An antibody Fv against a gamma-glutamylcyclotransferase AIG2-like domain

We start with an antibody Fv that lays its heavy-chain (VH) and light-chain (VL) loops across an aromatic face of a gamma-glutamylcyclotransferase AIG2-like domain-containing protein from Cytophagales. Every structure and outcome here is computed, and none has been checked by experiment.

The target sequence is: MLKNARVVKEGIWLNGFSLYSAGWYPLAVRDAAAKIIGDVVMVPDAIWPQLDAYEGEDYKRVYLEQEGVWIYLFRHDPTAFPKIAAGDWLTWWAQQ

The starting design is: VH: QVQLQQPGADLVRPGVSVKLSCKASGYLFFISSINWVKQRPGQGLEWIGMISPLYRVDRLSQKFKDKATLTVDKSSSTAYMQLSSPTSEDSAVYYCARFDRRLFSLDYWGQGTLVTVSA VL: DIVLTQSPASLTVSLGQRATISCRASKSLVMSNYDLLEWYQQKPGQPPKLLIYRGSTLQSGIPARFSGSGSRTDFTLTINPVEADDVATYYCQQTLNPQVTFGGGTKLEIK

Structure prediction before any mutation:
Amino acid sequence: MLKNARVVKEGIWLNGFSLYSAGWYPLAVRDAAAKIIGDVVMVPDAIWPQLDAYEGEDYKRVYLEQEGVWIYLFRHDPTAFPKIAAGDWLTWWAQQ
Amino acid sequence: QVQLQQPGADLVRPGVSVKLSCKASGYLFFISSINWVKQRPGQGLEWIGMISPLYRVDRLSQKFKDKATLTVDKSSSTAYMQLSSPTSEDSAVYYCARFDRRLFSLDYWGQGTLVTVSA
Amino acid sequence: DIVLTQSPASLTVSLGQRATISCRASKSLVMSNYDLLEWYQQKPGQPPKLLIYRGSTLQSGIPARFSGSGSRTDFTLTINPVEADDVATYYCQQTLNPQVTFGGGTKLEIK
């Protein structure tokens, strides 16, 4: 299962989202004025139910037709969490 | 069933690096961070650090910054911690533990590896 | 680093009595209305076992005689009534960020 989940593109920008930190992991929400950077990972169809169960009811999976990828979005108000202004988790992490 | 398997013991010569393993099963390995914790005989718990395969980050406590290196092998669902230049101060039990995002805590722990650094 | 100070370092109680263990944090452990403080039980030769998470939530499978209370910087683990199986060392831990720290531990013994 894990050996079939691999990176196919690195460092792509997605417009229309902003990023916040829960300390241990990032979370994304829609934000028309912002952008985030991330990797595209190939996920075998067989593991989507388990991945959806892991993300739970606090997140929803949304298909981005233009980019041809799926993204998990946080369902709740993110303002209790620190904002990652540049939309770049790895750079933010390195500064902590 | 979530399980983290660790070898029970490892005898180590001073100065010879050792690599401890933590094999995970029963969950999607890459989505949770693995944390490492040190406990010397009769003493408390010390957090060494964490590694998150999904978010491609790791962190070490300041005390272990030059002592430990954390890696993962996704294909075997195994996390590793390497101790560099071991001394008698490194003789301890080393645990791995999973960070669970829902509980926001270390919910499952391995049985620990007893590292003994021989004189 | 967030310092967690546990007290007492050890305590002895009679079977059926109440045990109270304190953990004080050097800064607030609140994030998004959750207190990110955990309690663990550790018996000799075993890994720590999660009892309480997010300050007061009882982990599945843990008896209701364990409870967590407090908020922000001051937290309490209560064992009531104490049973023979509770002889162990108890640790608090914070997970506010990926810079985890533990309290010094409290050793519980039965009279």

Numbering runs sequentially along each chain, without an antibody scheme, and residues lacking a VH or VL label belong to the target. Both chains surround Trp24. VH CDR-H1 meets Leu51 and Tyr54, CDR-H2 covers Trp89 and Trp93, and CDR-H3 reaches Tyr25 and Glu55. VL CDR-L1 rests on Ala22 and Phe81. Each round modifies the best design so far, the template, and is judged against it.

We begin with VH M50I and R101L, which are strongly disfavored by the calculation. In the template, VH Met50 touches Trp24 and Trp93, while VH Arg101 lies against three tyrosines and pairs with Glu55. Leucine cannot form that salt bridge, but the variant has no reliable pose, so the cause stays open.

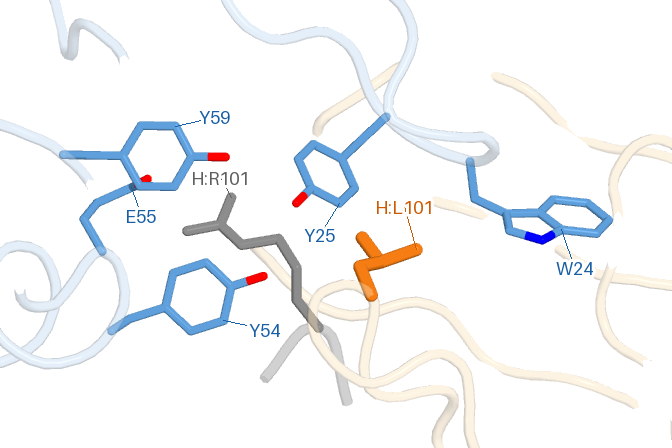
VH R101L near Tyr25, Tyr54, Glu55 and Tyr59, with the old side chain gray, the new one orange and the target blue. Each close-up shows one of several predicted models, with close polar atoms joined by dashes; the discussion ignores those that don't recur across predictions.

Next come VH I31L and S52D with VL M31Q and S32A, together predicted to be beneficial. VH Leu31 keeps the backbone hydrogen bond to Tyr54 and also reaches Leu51, perhaps because its branch sits farther out. VH Asp52 only grazes Trp24, and both VL positions keep their partners. We cannot credit any one substitution, and all four enter the template.

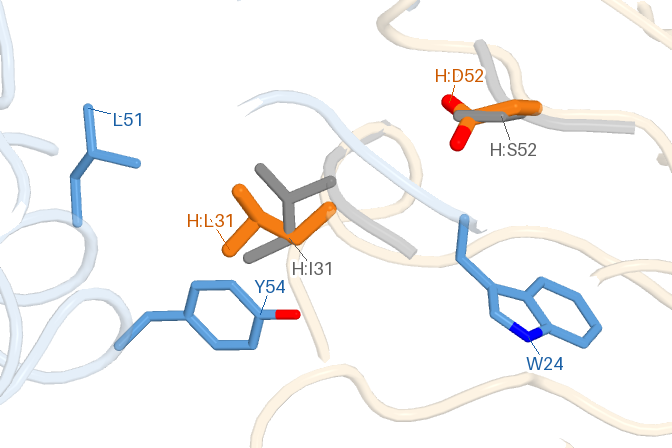
VH I31L and S52D with Trp24, Leu51 and Tyr54.

The calculation favors the following pair, VH S32F and S33P. The serines hardly touch the target, whereas VH Phe32 packs against Tyr54 and VH Pro33 against Trp24. Nonpolar rings plausibly suit these aromatic neighbors better than small hydroxyl groups. Both are carried forward.

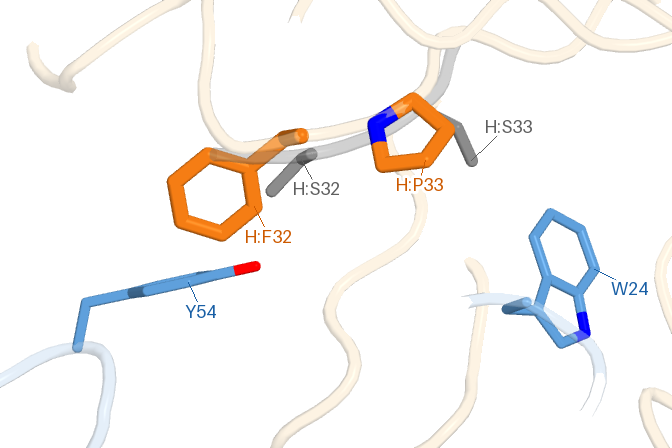
VH S32F and S33P beside Tyr54 and Trp24.

VH R56W with F104I is predicted to be deleterious. VH Arg56 forms salt bridges with Glu10 and Asp39, while tryptophan finds no stable partner. VH Ile104 only brushes Trp24 and Tyr25, which the phenylalanine covers. Either loss could matter.

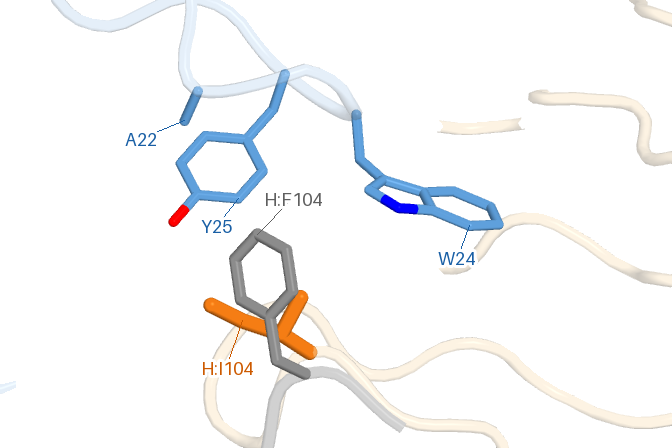
VH F104I near Ala22, Trp24 and Tyr25.

A single substitution, VH L31Y, is favored by the calculation. Tyrosine retains the packing on Leu51 and Tyr54 and, although the backbone hydrogen bond to Tyr54 disappears, extends to Glu55 and hydrogen-bonds with it. A ring tipped with a hydroxyl seems to suit this greasy patch with an acidic edge. VH Leu28 also gains contact with Ile47 and Leu51, and VH Tyr31 joins the template.

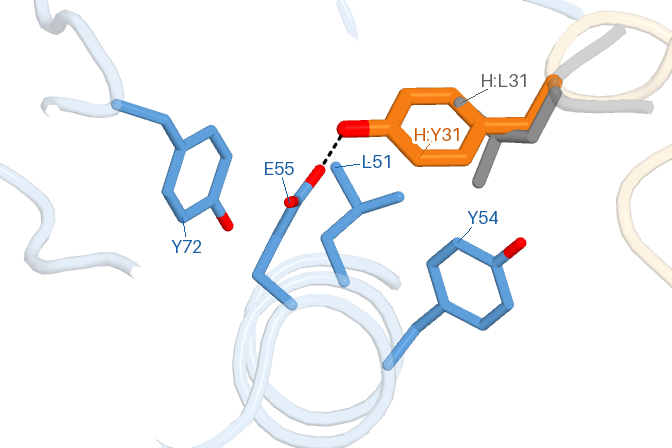
VH L31Y among Leu51, Tyr54, Glu55 and Tyr72.

For VH F30N with VL T95A, the prediction is strongly deleterious. VH Phe30 sits on Ala5 and Ile47; the smaller, polar asparagine loses both, and VH Tyr31 lets go of Glu55. VL Ala95 preserves the backbone hydrogen bond to Trp24, so suspicion falls on the VH change, without proof.

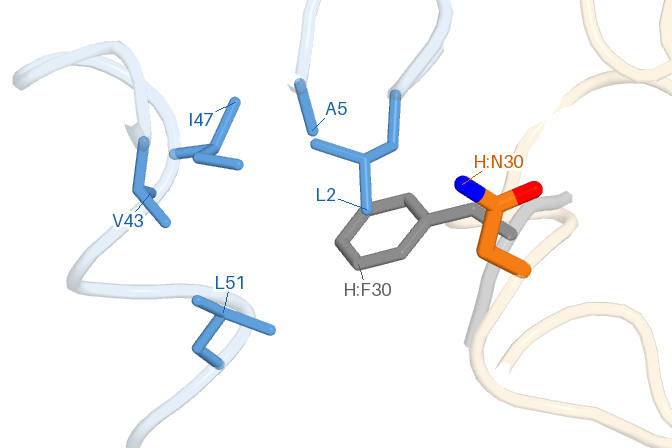
VH F30N near Ala5, Val43, Ile47 and Leu51.

VH F32W alone is strongly disfavored. Tryptophan still packs on Tyr54, but neighboring VH Pro33 leaves Trp24. The larger ring may displace the loop, though these modest contact changes hardly explain the size of the effect.

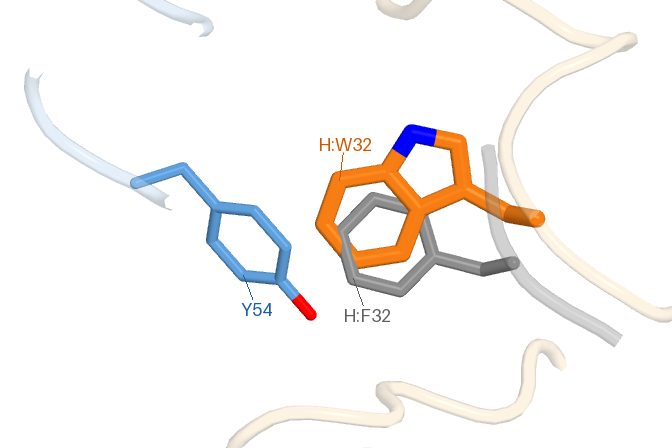
VH F32W next to Tyr54.

Shortening a side chain with VH N35S is predicted to be deleterious. Asparagine touches Trp24, and serine apparently falls short. VH Pro33 also loses Trp24 and VH Arg101 loses its salt bridge, suggesting that this position helps seat the surrounding loops.

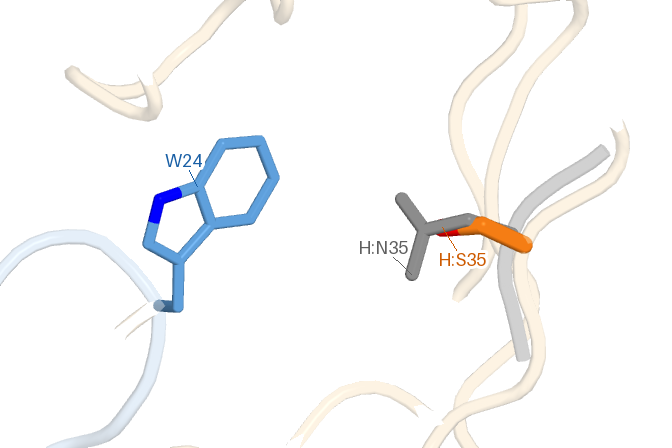
VH N35S beside Trp24.

The calculation strongly disfavors the combination of VH F30Y, Y31F, V57L and F104Y. VH Tyr30 moves from Ala5 and Ile47 to Leu2, and VH Phe31 lacks the hydroxyl that bonds to Glu55. VH Leu57 adds packing on Trp89 and Leu90, and VH Tyr104 bonds to the Ala22 backbone. Extra contacts, then, do not guarantee a better prediction.

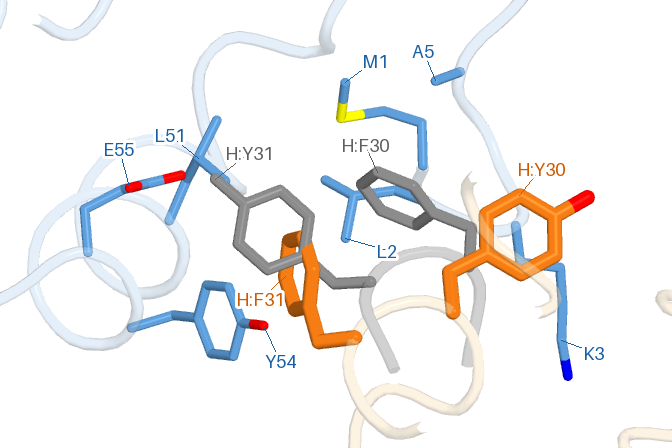
VH Y31F and F30Y with Leu2, Ala5, Leu51, Tyr54 and Glu55.

In the light chain, VL P98K is predicted to be strongly deleterious. Proline nestles against Gly23, Trp24 and Trp93. Lysine keeps Trp93 and reaches Gln96 but abandons the other two, so a compact, rigid ring probably fits here better than a flexible, charged chain.

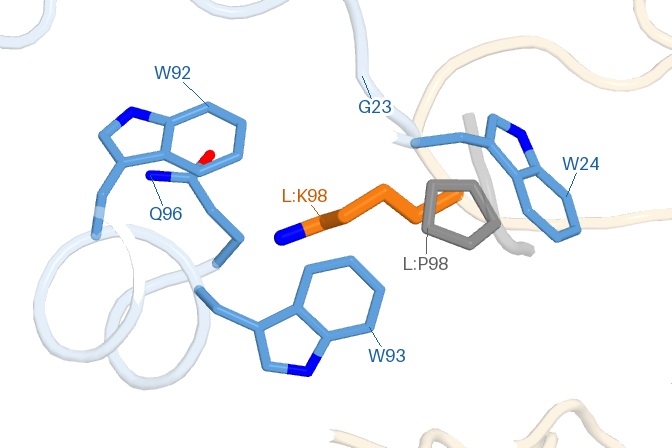
VL P98K near Gly23, Trp24, Trp93 and Gln96.

Together, VH L28I, F30H, R59D and R102S are strongly disfavored. In the template, the first two positions cover the patch around Ile47, VH Arg59 holds Trp93 and Gln96, and VH Arg102 touches Tyr54. The variant cannot be placed with confidence, so we cannot tell which loss matters.

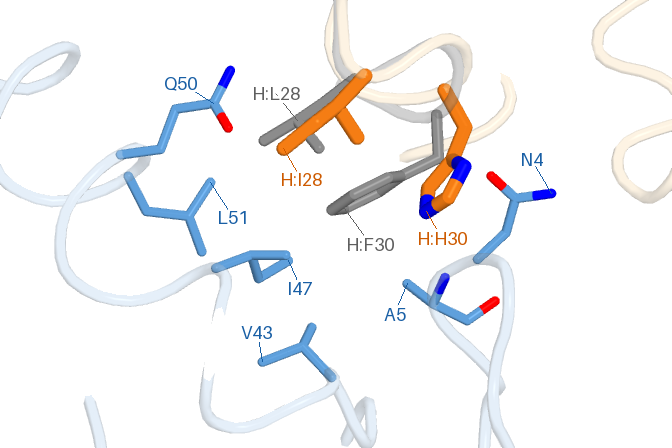
VH L28I and F30H, overlaid on the template's pose, near Ala5, Ile47, Gln50 and Leu51.

We turn to VH R59Y with VL T95W, a pair predicted to be strongly deleterious. VH Tyr59 packs on Trp24 and Trp93 but gives up arginine's hydrogen bond to the Trp93 backbone. VL Trp95 adds packing on Trp24, while VH Pro33 and VH Asn35 lose it. The added bulk may crowd this site.

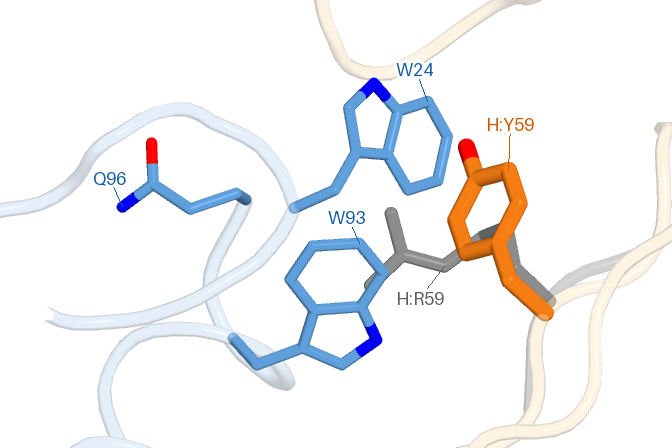
VH R59Y with Trp24, Trp93 and Gln96.

The calculation disfavors VH R102Y. Arginine lies against Tyr54, whereas tyrosine makes only glancing contact. Arginine's long, flexible chain may reach that ring more easily, and its charge may suit the acidic residues nearby.

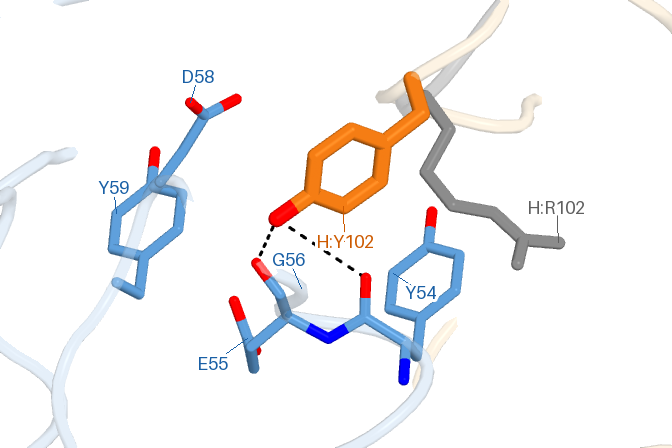
VH R102Y near Tyr54, Glu55 and Asp58.

VH M50R with R59K comes out strongly disfavored. VH Arg50 still touches Trp24 and Trp93, but brings a charge to a nonpolar site. VH Lys59 bonds to the backbone of Gln96 instead of Trp93, and VL Pro98 loses all its contacts. Either substitution might cause that disturbance.

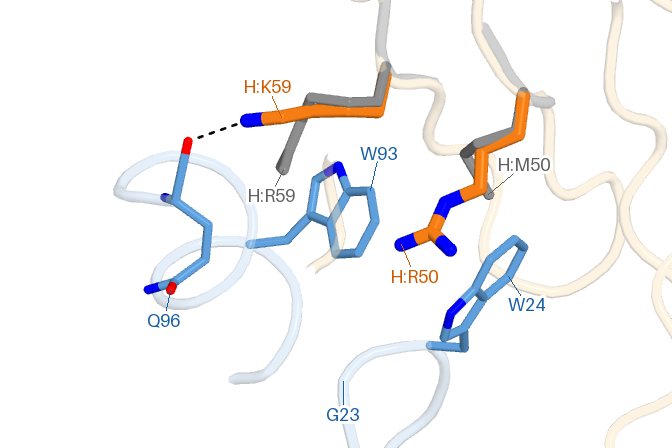
VH M50R and R59K around Gly23, Trp24, Trp93 and Gln96.

The set VH F30R, V57T, R102V and F104H is predicted to be strongly deleterious. VH Arg30 bonds to the Ala5 backbone but leaves Ile47, and VH Tyr31 loses Glu55. VH Thr57 keeps Trp93, while VH Val102 and VH His104 merely skim the target. Thinner packing at several sites is a plausible cause.

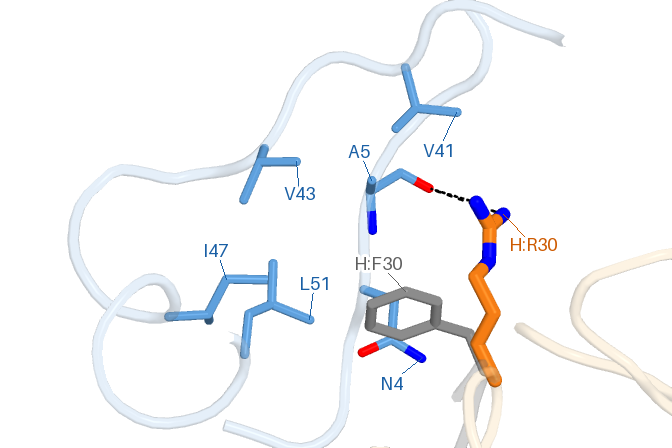
VH F30R near Asn4, Ala5, Ile47 and Leu51.

The best design overall is therefore the template from round five, carrying VH I31Y, S32F, S33P and S52D with VL M31Q and S32A. Its modelled interface is confident, and the calculation strongly favors it over the start.

Its sequence is: VH: QVQLQQPGADLVRPGVSVKLSCKASGYLFFYFPINWVKQRPGQGLEWIGMIDPLYRVDRLSQKFKDKATLTVDKSSSTAYMQLSSPTSEDSAVYYCARFDRRLFSLDYWGQGTLVTVSA VL: DIVLTQSPASLTVSLGQRATISCRASKSLVQANYDLLEWYQQKPGQPPKLLIYRGSTLQSGIPARFSGSGSRTDFTLTINPVEADDVATYYCQQTLNPQVTFGGGTKLEIK

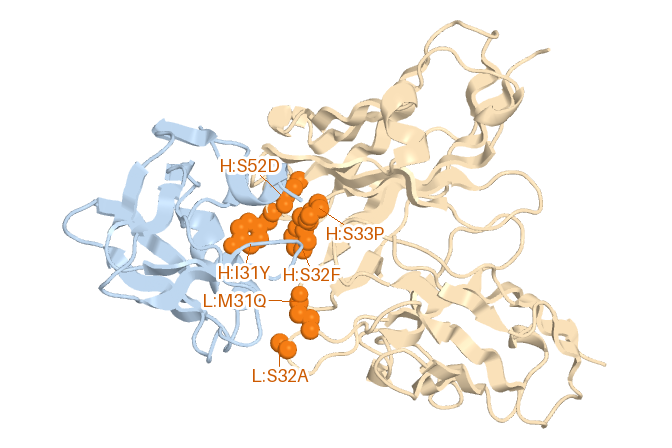
The final complex, with the target pale blue, the binder pale orange and side chains that differ from the start as orange spheres.

So what does this target want? The predictions favor close, mostly nonpolar packing around Trp24 and Trp93, supplied by VH Pro33, Asn35, Met50, Phe99 and Phe104 and by VL Pro98. Along the surface from Ile47 to Glu55, they favor VH Leu28 and Phe30 on the hydrophobic patch, VH Tyr31 with its hydroxyl at Glu55, and VH Phe32 on Tyr54. They also favor keeping the VH arginines: Arg56 by Glu10 and Asp39, Arg59 at the Trp93 backbone, Arg101 by Glu55 and Arg102 on Tyr54.

Single substitutions give the clearest predicted warnings: avoid tryptophan at VH 32, serine at VH 35, tyrosine at VH 102 and lysine at VL 98. Every round replacing VH Phe30, Met50, Arg59 or Phe104 is also disfavored, although always alongside other changes. In these models, a side chain that fits its site and leaves its neighbors seated matters more than one that simply adds contacts.